Reading a minibinder's interface with an ankyrin repeat protein

The target is an ankyrin repeat-containing domain protein from the fungal group Hypocreomycetidae, and the sequence here may be just one domain of it.

Target sequence: MDPDNDRFPLHTAAREGRATVAEALLKADPKLSQRKDDDGRFPIHWAASSNNLDIMLLLANQRSFDADVQDDSGWSPLMISASVPDSEAILKLLIQRDADINLKNTSGQVNTPLTSPPQPLHG

The site spans several helices and loops. It includes a largely nonpolar stretch from target Trp75 to Pro85, flanked by charged residues such as Arg41 and Asp86. The binder has 65 residues, and its contacts come mainly from three helices.

Starting binder: PPPLTAEERAAFEENVDLFLNLVEEARGEPLSPERRERLRRLLTEGDPENRRRIWADYRRRKAAQ

Predicted starting complex, target first:
């Protein structure tokens, strides 16, 4: 058993699609959904990158659910899911839960490309 | 991780296009061509570290099928 995976069991369950394990972990300690792992990700980012709808549904039912939470690279679950083939069900779920479809907040760490690009004004 | 194959790249690009279509549907109007292309580049070329993680997860899921 990999000791590093034991440190973040909800992240592992989200990545591997183990919904029964994830549900039990969340019942025992709901704060696990709000914890970043060593890769700078919350469990929702792993559910998105691994395209695990059942995990995403469990996470979406938590009181702390935030469809727009960013990993350390500034990526939201929506950006990640958009980059993963076969993600239509998760994309629709996130959009239904009011995720930022303009990607402004995900790009807000670098607000230049989408809303206010730097222009070379020298005057 | 190894570079994407042509088949893998097509699957990723198809899903990005699906996402952009869902965005336009939710907005009720199309994105400008410039904005649509900027979002496509962000999702296909942005942050190589996160992209490689996404590719690895995709390949793991495919291998389990």

Every structure and every effect on binding below is a computer's judgement of a modelled interface, not a measurement. Each mutant carries replacements in the binder and is compared with the parent sequence, meaning the best design so far. The parent changes only where stated.

Q: Could you assess whether leucine 42 to valine, with glycine 46 to serine, makes a better or a worse binder?

A: A worse binder, by prediction. In helix 2, Leu42 rests on target Met79, whereas the shorter valine meets target Leu103 instead. Loop position 46 only grazes target Trp75 either way. Binder Asp47 also loses its hydrogen bond to target Ser73. Neither replacement can be blamed alone.

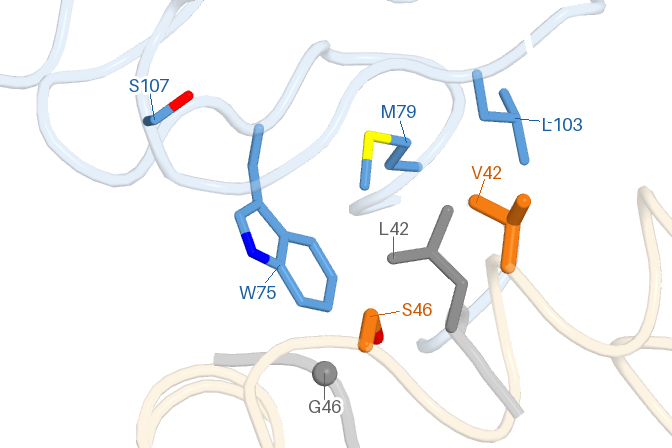
Leucine 42 to valine and glycine 46 to serine near target Trp75, Met79 and Leu103, with old side chains gray, new ones orange and target residues blue. Throughout, dashed lines are the polar contacts of just the one model drawn; the description keeps to bonds found in a majority of the models.

Q: How do asparagine 15 to phenylalanine and arginine 53 to lysine affect the thermodynamic favourability of binding?

A: It is predicted to drop sharply. In helix 1, Asn15 hydrogen bonds to target Ser87 and the nearby backbone, which a phenylalanine ring cannot do. In helix 3, Arg53 forms a salt bridge with target Asp39. The mutant has no reliable modelled placement, so its contacts are unknown.

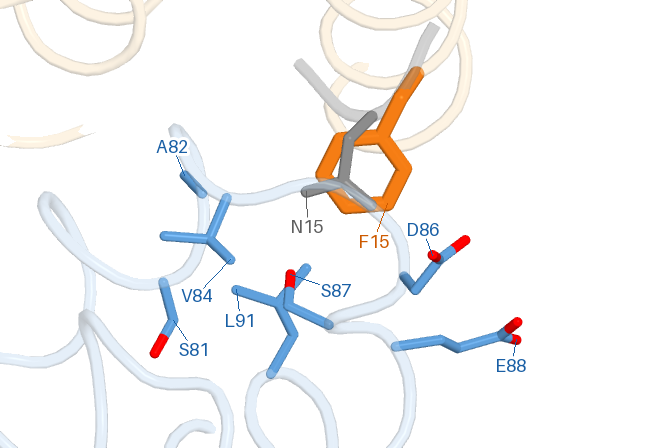
Asparagine 15 to phenylalanine, laid onto the earlier pose, near target Ser81, Val84 and Ser87.

Q: Should I prioritize arginine 27 to tryptophan with isoleucine 54 to valine?

A: No, predicted binding falls. Arg27 in helix 1 just brushes target Ile101 and Asn102, while tryptophan lies against target Leu103. In helix 3, the smaller Val54 keeps target Ser83 and Val84 but lets go of Trp75 and Ile80. The pairing hides which change matters.

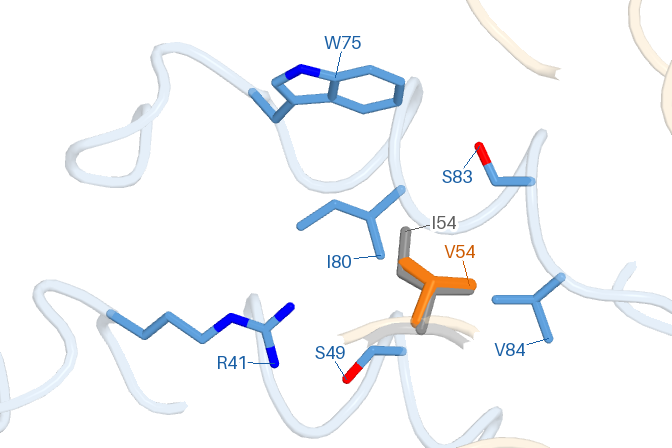
Isoleucine 54 to valine among target Trp75, Ile80, Ser83 and Val84.

Q: Thinking about phenylalanine 12 to leucine. Worth it?

A: Probably, yes. A gain in binding is predicted, and this mutant becomes the parent sequence. Phe12 in helix 1 touches target Ser83 and Pro85; leucine keeps only Ser83. The binder shifts, bringing its Trp55 against target Pro85 and moving its Asp47 hydrogen bond from target Ser73 to Trp75. The smaller side chain may let the helices settle more comfortably.

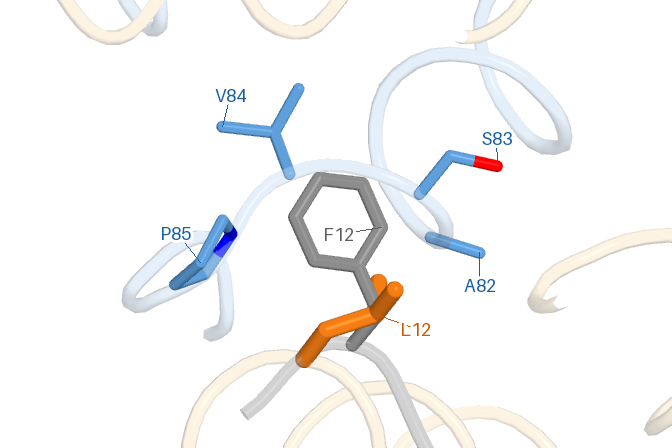
Phenylalanine 12 to leucine beside target Ser83 and Pro85.

Q: Does the arginine 53 to alanine mutant show enhanced affinity over the parent sequence?

A: No, predicted affinity is diminished. In this parent, Arg53 forms a salt bridge with target Asp71 and leans on target Arg41 despite their like charges. Alanine makes no lasting contact, the binder shifts, and its Asp57 loses a salt bridge to target Arg41. The long, charged side chain seems to help position helix 3.

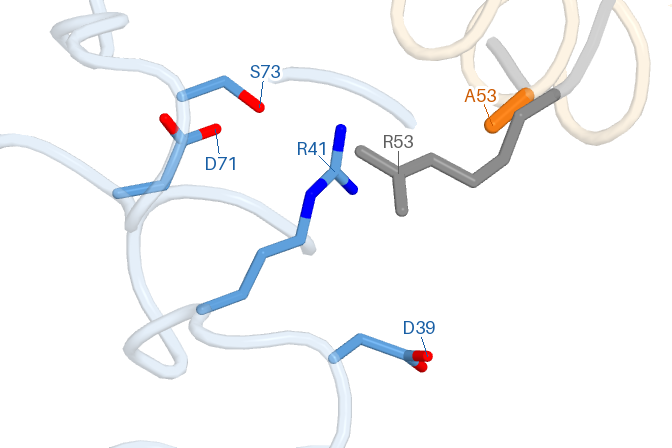
Arginine 53 to alanine near target Asp39, Arg41 and Asp71.

Q: Would alanine 11 to isoleucine, with arginine 53 to glutamine, make a better or a worse binder?

A: A much worse one, as modelled. Position 11 in helix 1 touches target Pro85 before and after, but binder Asn15 loses its packing on that proline. Neutral Gln53 cannot replace the salt bridge to target Asp71 and finds no stable partner. Either replacement could contribute.

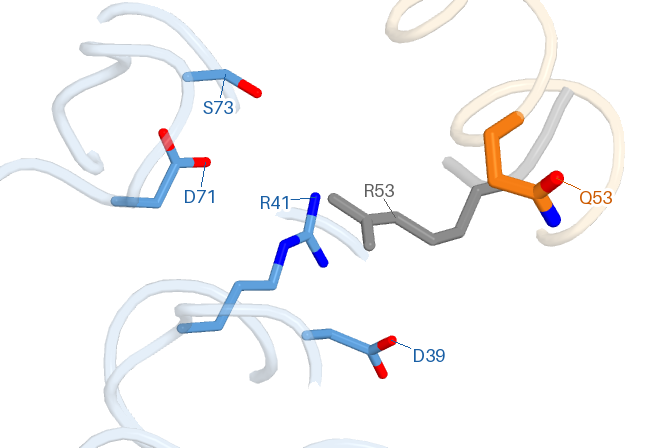
Arginine 53 to glutamine near target Arg41 and Asp71.

Q: What does tyrosine 58 to histidine do to the favourability of binding?

A: The computed favourability goes down steeply. Both rings sit against target Pro85 from helix 3, although binder Ala11 loses touch with that proline in the mutant. A smaller, more polar ring may cover it less well, but the contacts hardly explain so large a fall.

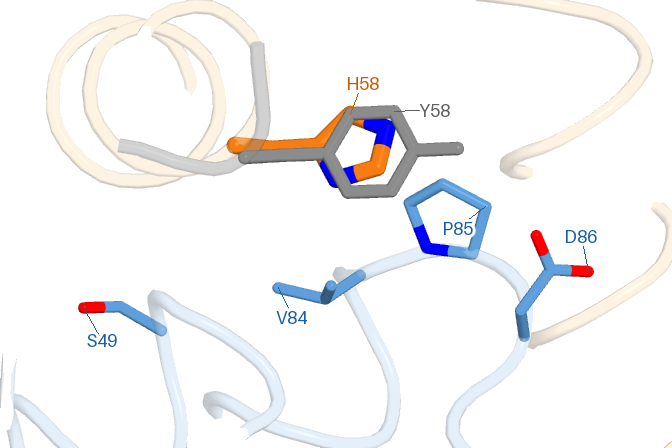
Tyrosine 58 to histidine beside target Val84, Pro85 and Asp86.

Q: Should alanine 11 to isoleucine, on its own, be a priority?

A: No, expected binding falls a long way, even with Arg53 intact. Isoleucine still touches target Pro85, and binder Asn15 again loses its packing there. New contacts farther along helix 1, with target Ile101 and Leu103, do not compensate. The branched side chain probably crowds a spot that suits alanine.

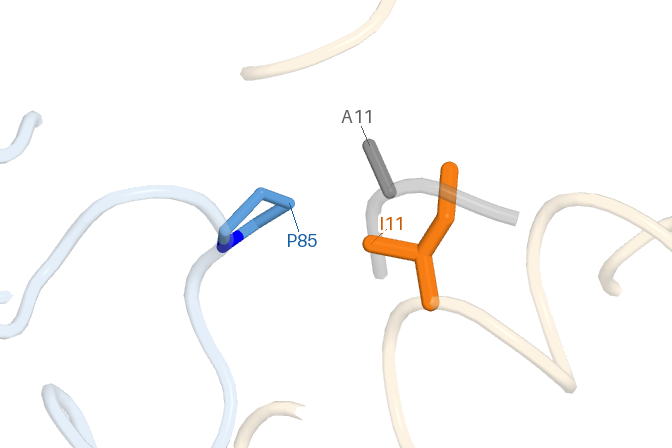
Alanine 11 to isoleucine beside target Pro85.

Q: Is aspartate 57 to threonine worth a try?

A: Not for binding; little change is expected, and the parent stays. Asp57 in helix 3 has a salt bridge to target Arg41 and a hydrogen bond to Ser49. Threonine gives up both and nestles against target Ser49 and Ser50. Those polar bonds appear dispensable, perhaps because the added packing offsets them.

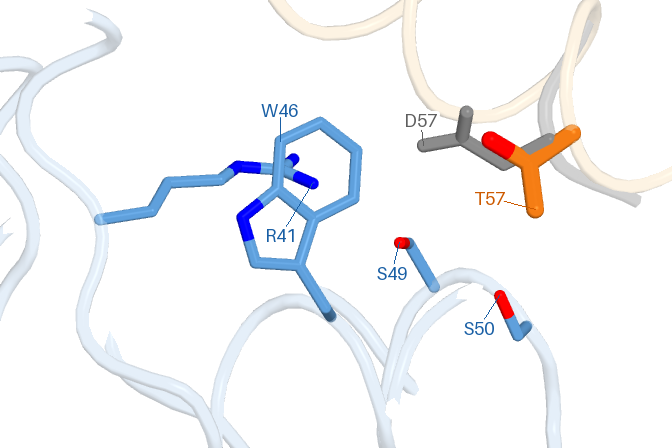
Aspartate 57 to threonine near target Arg41, Ser49 and Ser50.

Q: Does leucine 42 to methionine, with tyrosine 58 to serine, enhance affinity?

A: No, modelled affinity is greatly diminished. Met42 only skims target Met79, where leucine packs properly. Tiny Ser58 leaves target Pro85 and scarcely reaches Ser49, and the binder shifts. Nonpolar contact thins at both positions, so the fall cannot be assigned to one.

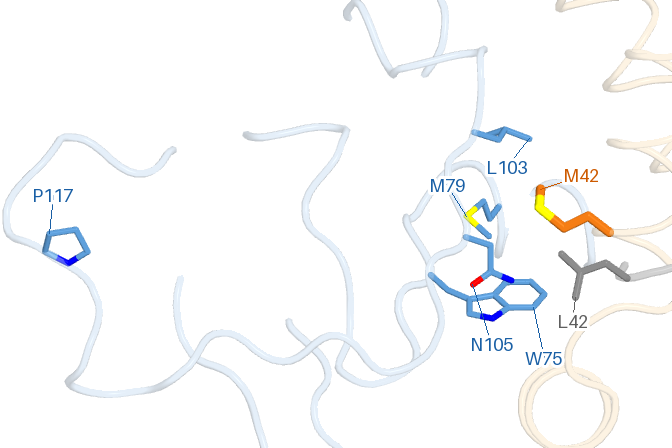
Leucine 42 to methionine near target Met79, Leu103 and Asn105.

Q: Could you judge whether arginine 60 to glutamate makes a better or a worse binder?

A: The prediction is a worse binder. The replacement in helix 3 turns a like-charge encounter with target Arg15 into a salt bridge, which looks attractive. However, binder Ala11, Leu43 and Val54's predecessor at that site are beside the point of charge: what changes elsewhere is packing, lost on target Pro85, Ala82 and Ser83. That loss may outweigh the bridge and some new contacts around target Ile101 to Leu103.

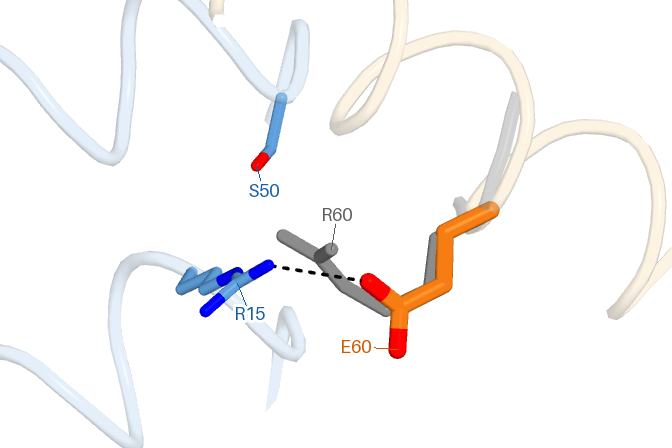
Arginine 60 to glutamate near target Arg15 and Ser50.

Q: How does the favourability of binding respond to leucine 12 to phenylalanine with leucine 22 to phenylalanine?

A: It plunges in the prediction, and no trustworthy binding position emerges. In the parent, Leu12 meets target Ser83, while Leu22, also in helix 1, fits against target Leu91, Lys92 and Ile95. Restoring Phe12 undoes an earlier gain, but the starting binder accommodates that ring, so crowding at position 22 may add to the damage.

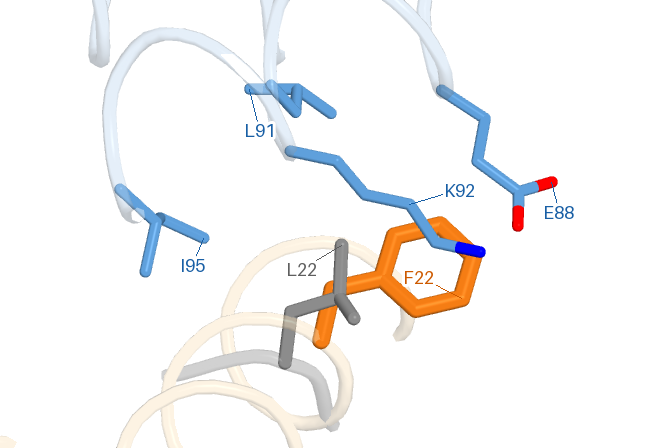
Leucine 22 to phenylalanine near target Leu91, Lys92 and Ile95.

Q: Should I put asparagine 15 to phenylalanine, by itself, high on my list?

A: No, predicted binding falls drastically, with no dependable placement on the target. The amide of Asn15 bonds to the backbone of target Ser81, Ala82, Val84 and Ser87. A bulky ring would leave those polar groups without their partner, and this replacement alone is enough to upset the modelled complex.

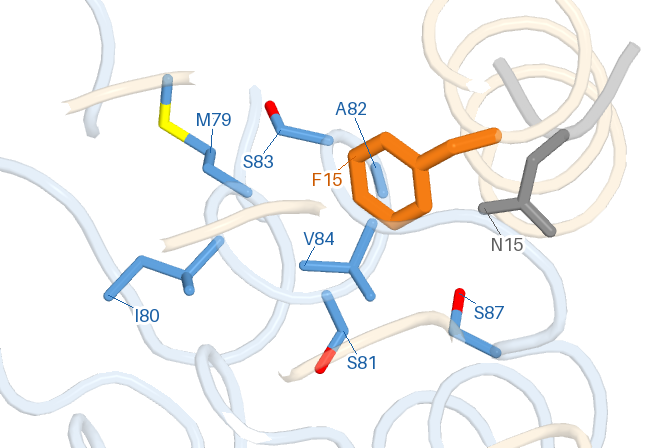
Asparagine 15 to phenylalanine, laid onto the earlier pose, near target Ser81, Ala82, Val84 and Ser87.

Q: Thinking about arginine 61 to tryptophan. Worth making?

A: Probably, yes. Stronger binding is predicted, and this mutant is the new parent sequence. Near the end of helix 3, Arg61 packs only against target Ser50. With a shift of the binder, tryptophan spreads over target Ser50, Asn51 and Asp86 and hydrogen bonds to the Asn51 backbone. A broad ring carrying an NH donor seems well matched to this polar surface.

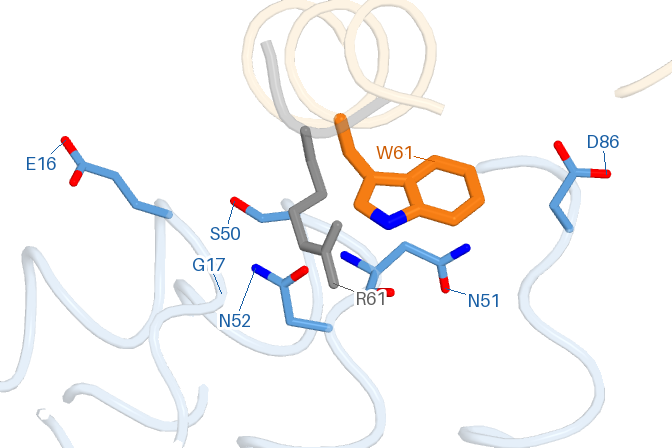
Arginine 61 to tryptophan near target Ser50, Asn51 and Asp86.

Q: Does the mutant with alanine 11 to glutamate and aspartate 47 to glutamate show enhanced affinity?

A: No, expected affinity is far lower, and the binder cannot be placed with confidence. Glutamate brings bulk and charge to where Ala11 meets target Pro85. In the binder's loop, lengthening Asp47 could disturb its hydrogen bond and packing with target Trp75. Both explanations remain conjectures.

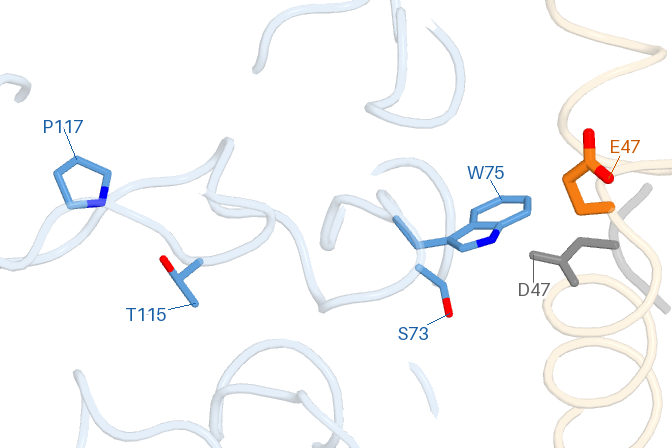
Aspartate 47 to glutamate near target Ser73 and Trp75.

Q: Does asparagine 15 to glutamine give a better or a worse binder?

A: A far worse binder is predicted, again without a credible pose. Glutamine keeps the amide with which Asn15 bonds to target Ser87 and the Val84 backbone, but carries it one carbon farther out. This position apparently demands the right reach as well as the right chemistry.

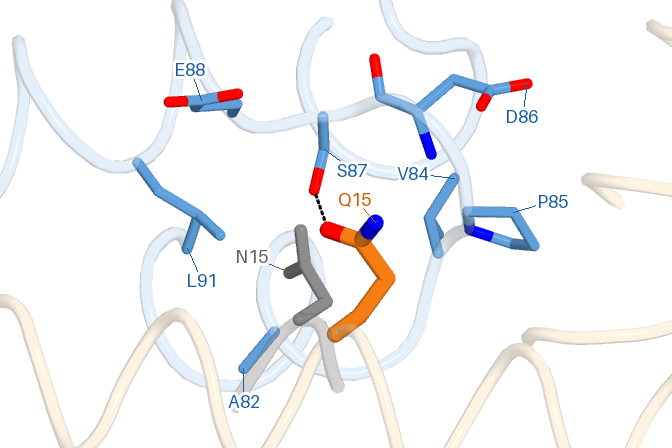
Asparagine 15 to glutamine near target Val84, Pro85 and Ser87.

Q: How is the thermodynamic favourability of binding affected by tryptophan 61 to phenylalanine?

A: By computation, it goes down markedly. Phenylalanine still covers target Ser50 and Asn51, but it misses Asp86 and has no NH for the Asn51 backbone. Being aromatic is evidently not enough; tryptophan's size, its donor or both probably matter.

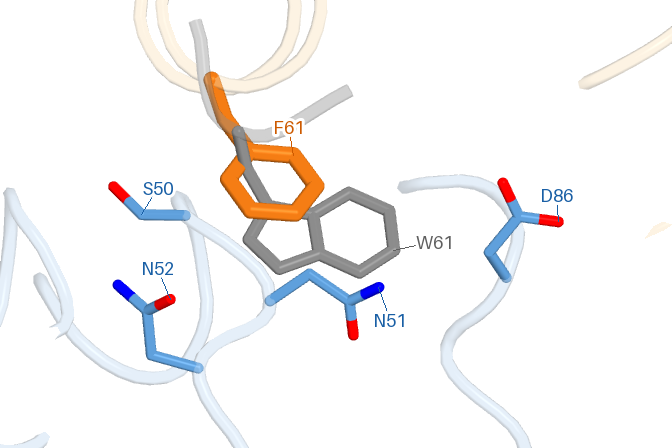
Tryptophan 61 to phenylalanine near target Ser50, Asn51 and Asp86.

Q: Should I prioritize asparagine 15 to aspartate with tyrosine 58 to valine?

A: No, modelled binding falls heavily. The binder adopts a different pose in which neither new residue holds on to the target. Aspartate matches asparagine's size but cannot donate hydrogen bonds to backbone carbonyls. Valine lacks the ring and hydroxyl with which Tyr58 covers target Val84 and Pro85 and bonds to Asp86. Their separate effects are unknown.

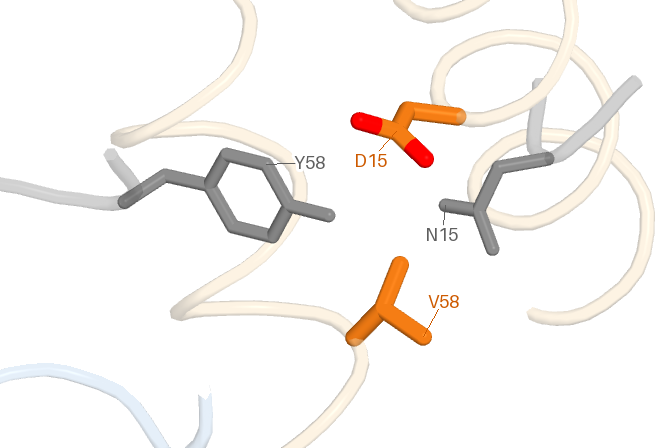
Asparagine 15 to aspartate and tyrosine 58 to valine, with the old binder laid onto the new pose and no target residue close enough to draw.

Q: What about valine 23 to alanine with isoleucine 54 to valine? Worth it?

A: Probably, yes. Binding is predicted to improve, and both replacements are kept. Despite shrinking, position 23 in helix 1 still touches target Ile101, and position 54 still touches target Ser49, Trp75 and Ile80. Binder Phe19 gains target Ile101, and binder Asn15 regains a bond to the target Ser81 backbone. Trimming may permit a closer fit, but Val54 also appears in an earlier, weaker mutant, and neither replacement can claim the credit.

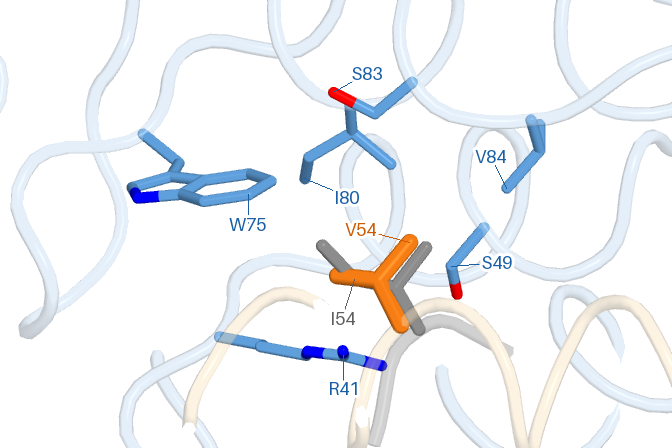
Isoleucine 54 to valine near target Ser49, Trp75 and Ile80.

That mutant is the best design overall, with a confidently modelled interface and far better predicted binding than the start. It carries phenylalanine 12 to leucine, valine 23 to alanine, isoleucine 54 to valine and arginine 61 to tryptophan.

Final binder: PPPLTAEERAALEENVDLFLNLAEEARGEPLSPERRERLRRLLTEGDPENRRRVWADYRRWKAAQ

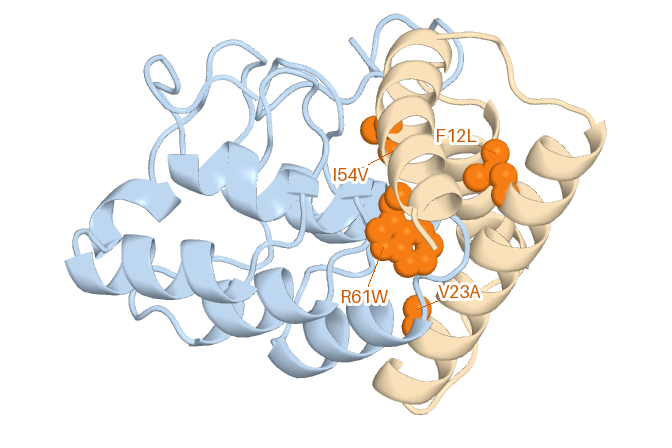
The whole final complex, with the target pale blue, the binder pale orange and side chains that differ from the start as orange spheres.

The predictions favor a binder that closely surrounds the target's Ser81 to Ser87 segment. That means asparagine at binder position 15 for backbone hydrogen bonds, small alanine at 11 and tyrosine at 58 against target Pro85, and leucine over phenylalanine at 12. They also favor tryptophan at 61, across target Ser50, Asn51 and Asp86.

Binder Phe19, Leu22, Leu42 and Leu43 supply nonpolar packing on the target's helices, while Asp47 and Val54 meet target Trp75, though none of these is tested alone. Arginine is preferred to alanine at binder position 53, whereas 57 accepts aspartate or threonine.

The predictions argue against lengthening or replacing Asn15, adding bulk at 11, and shrinking the rings at 58 or 61. They also caution against trusting a new salt bridge, as at 60, when packing near target Pro85 is lost in exchange.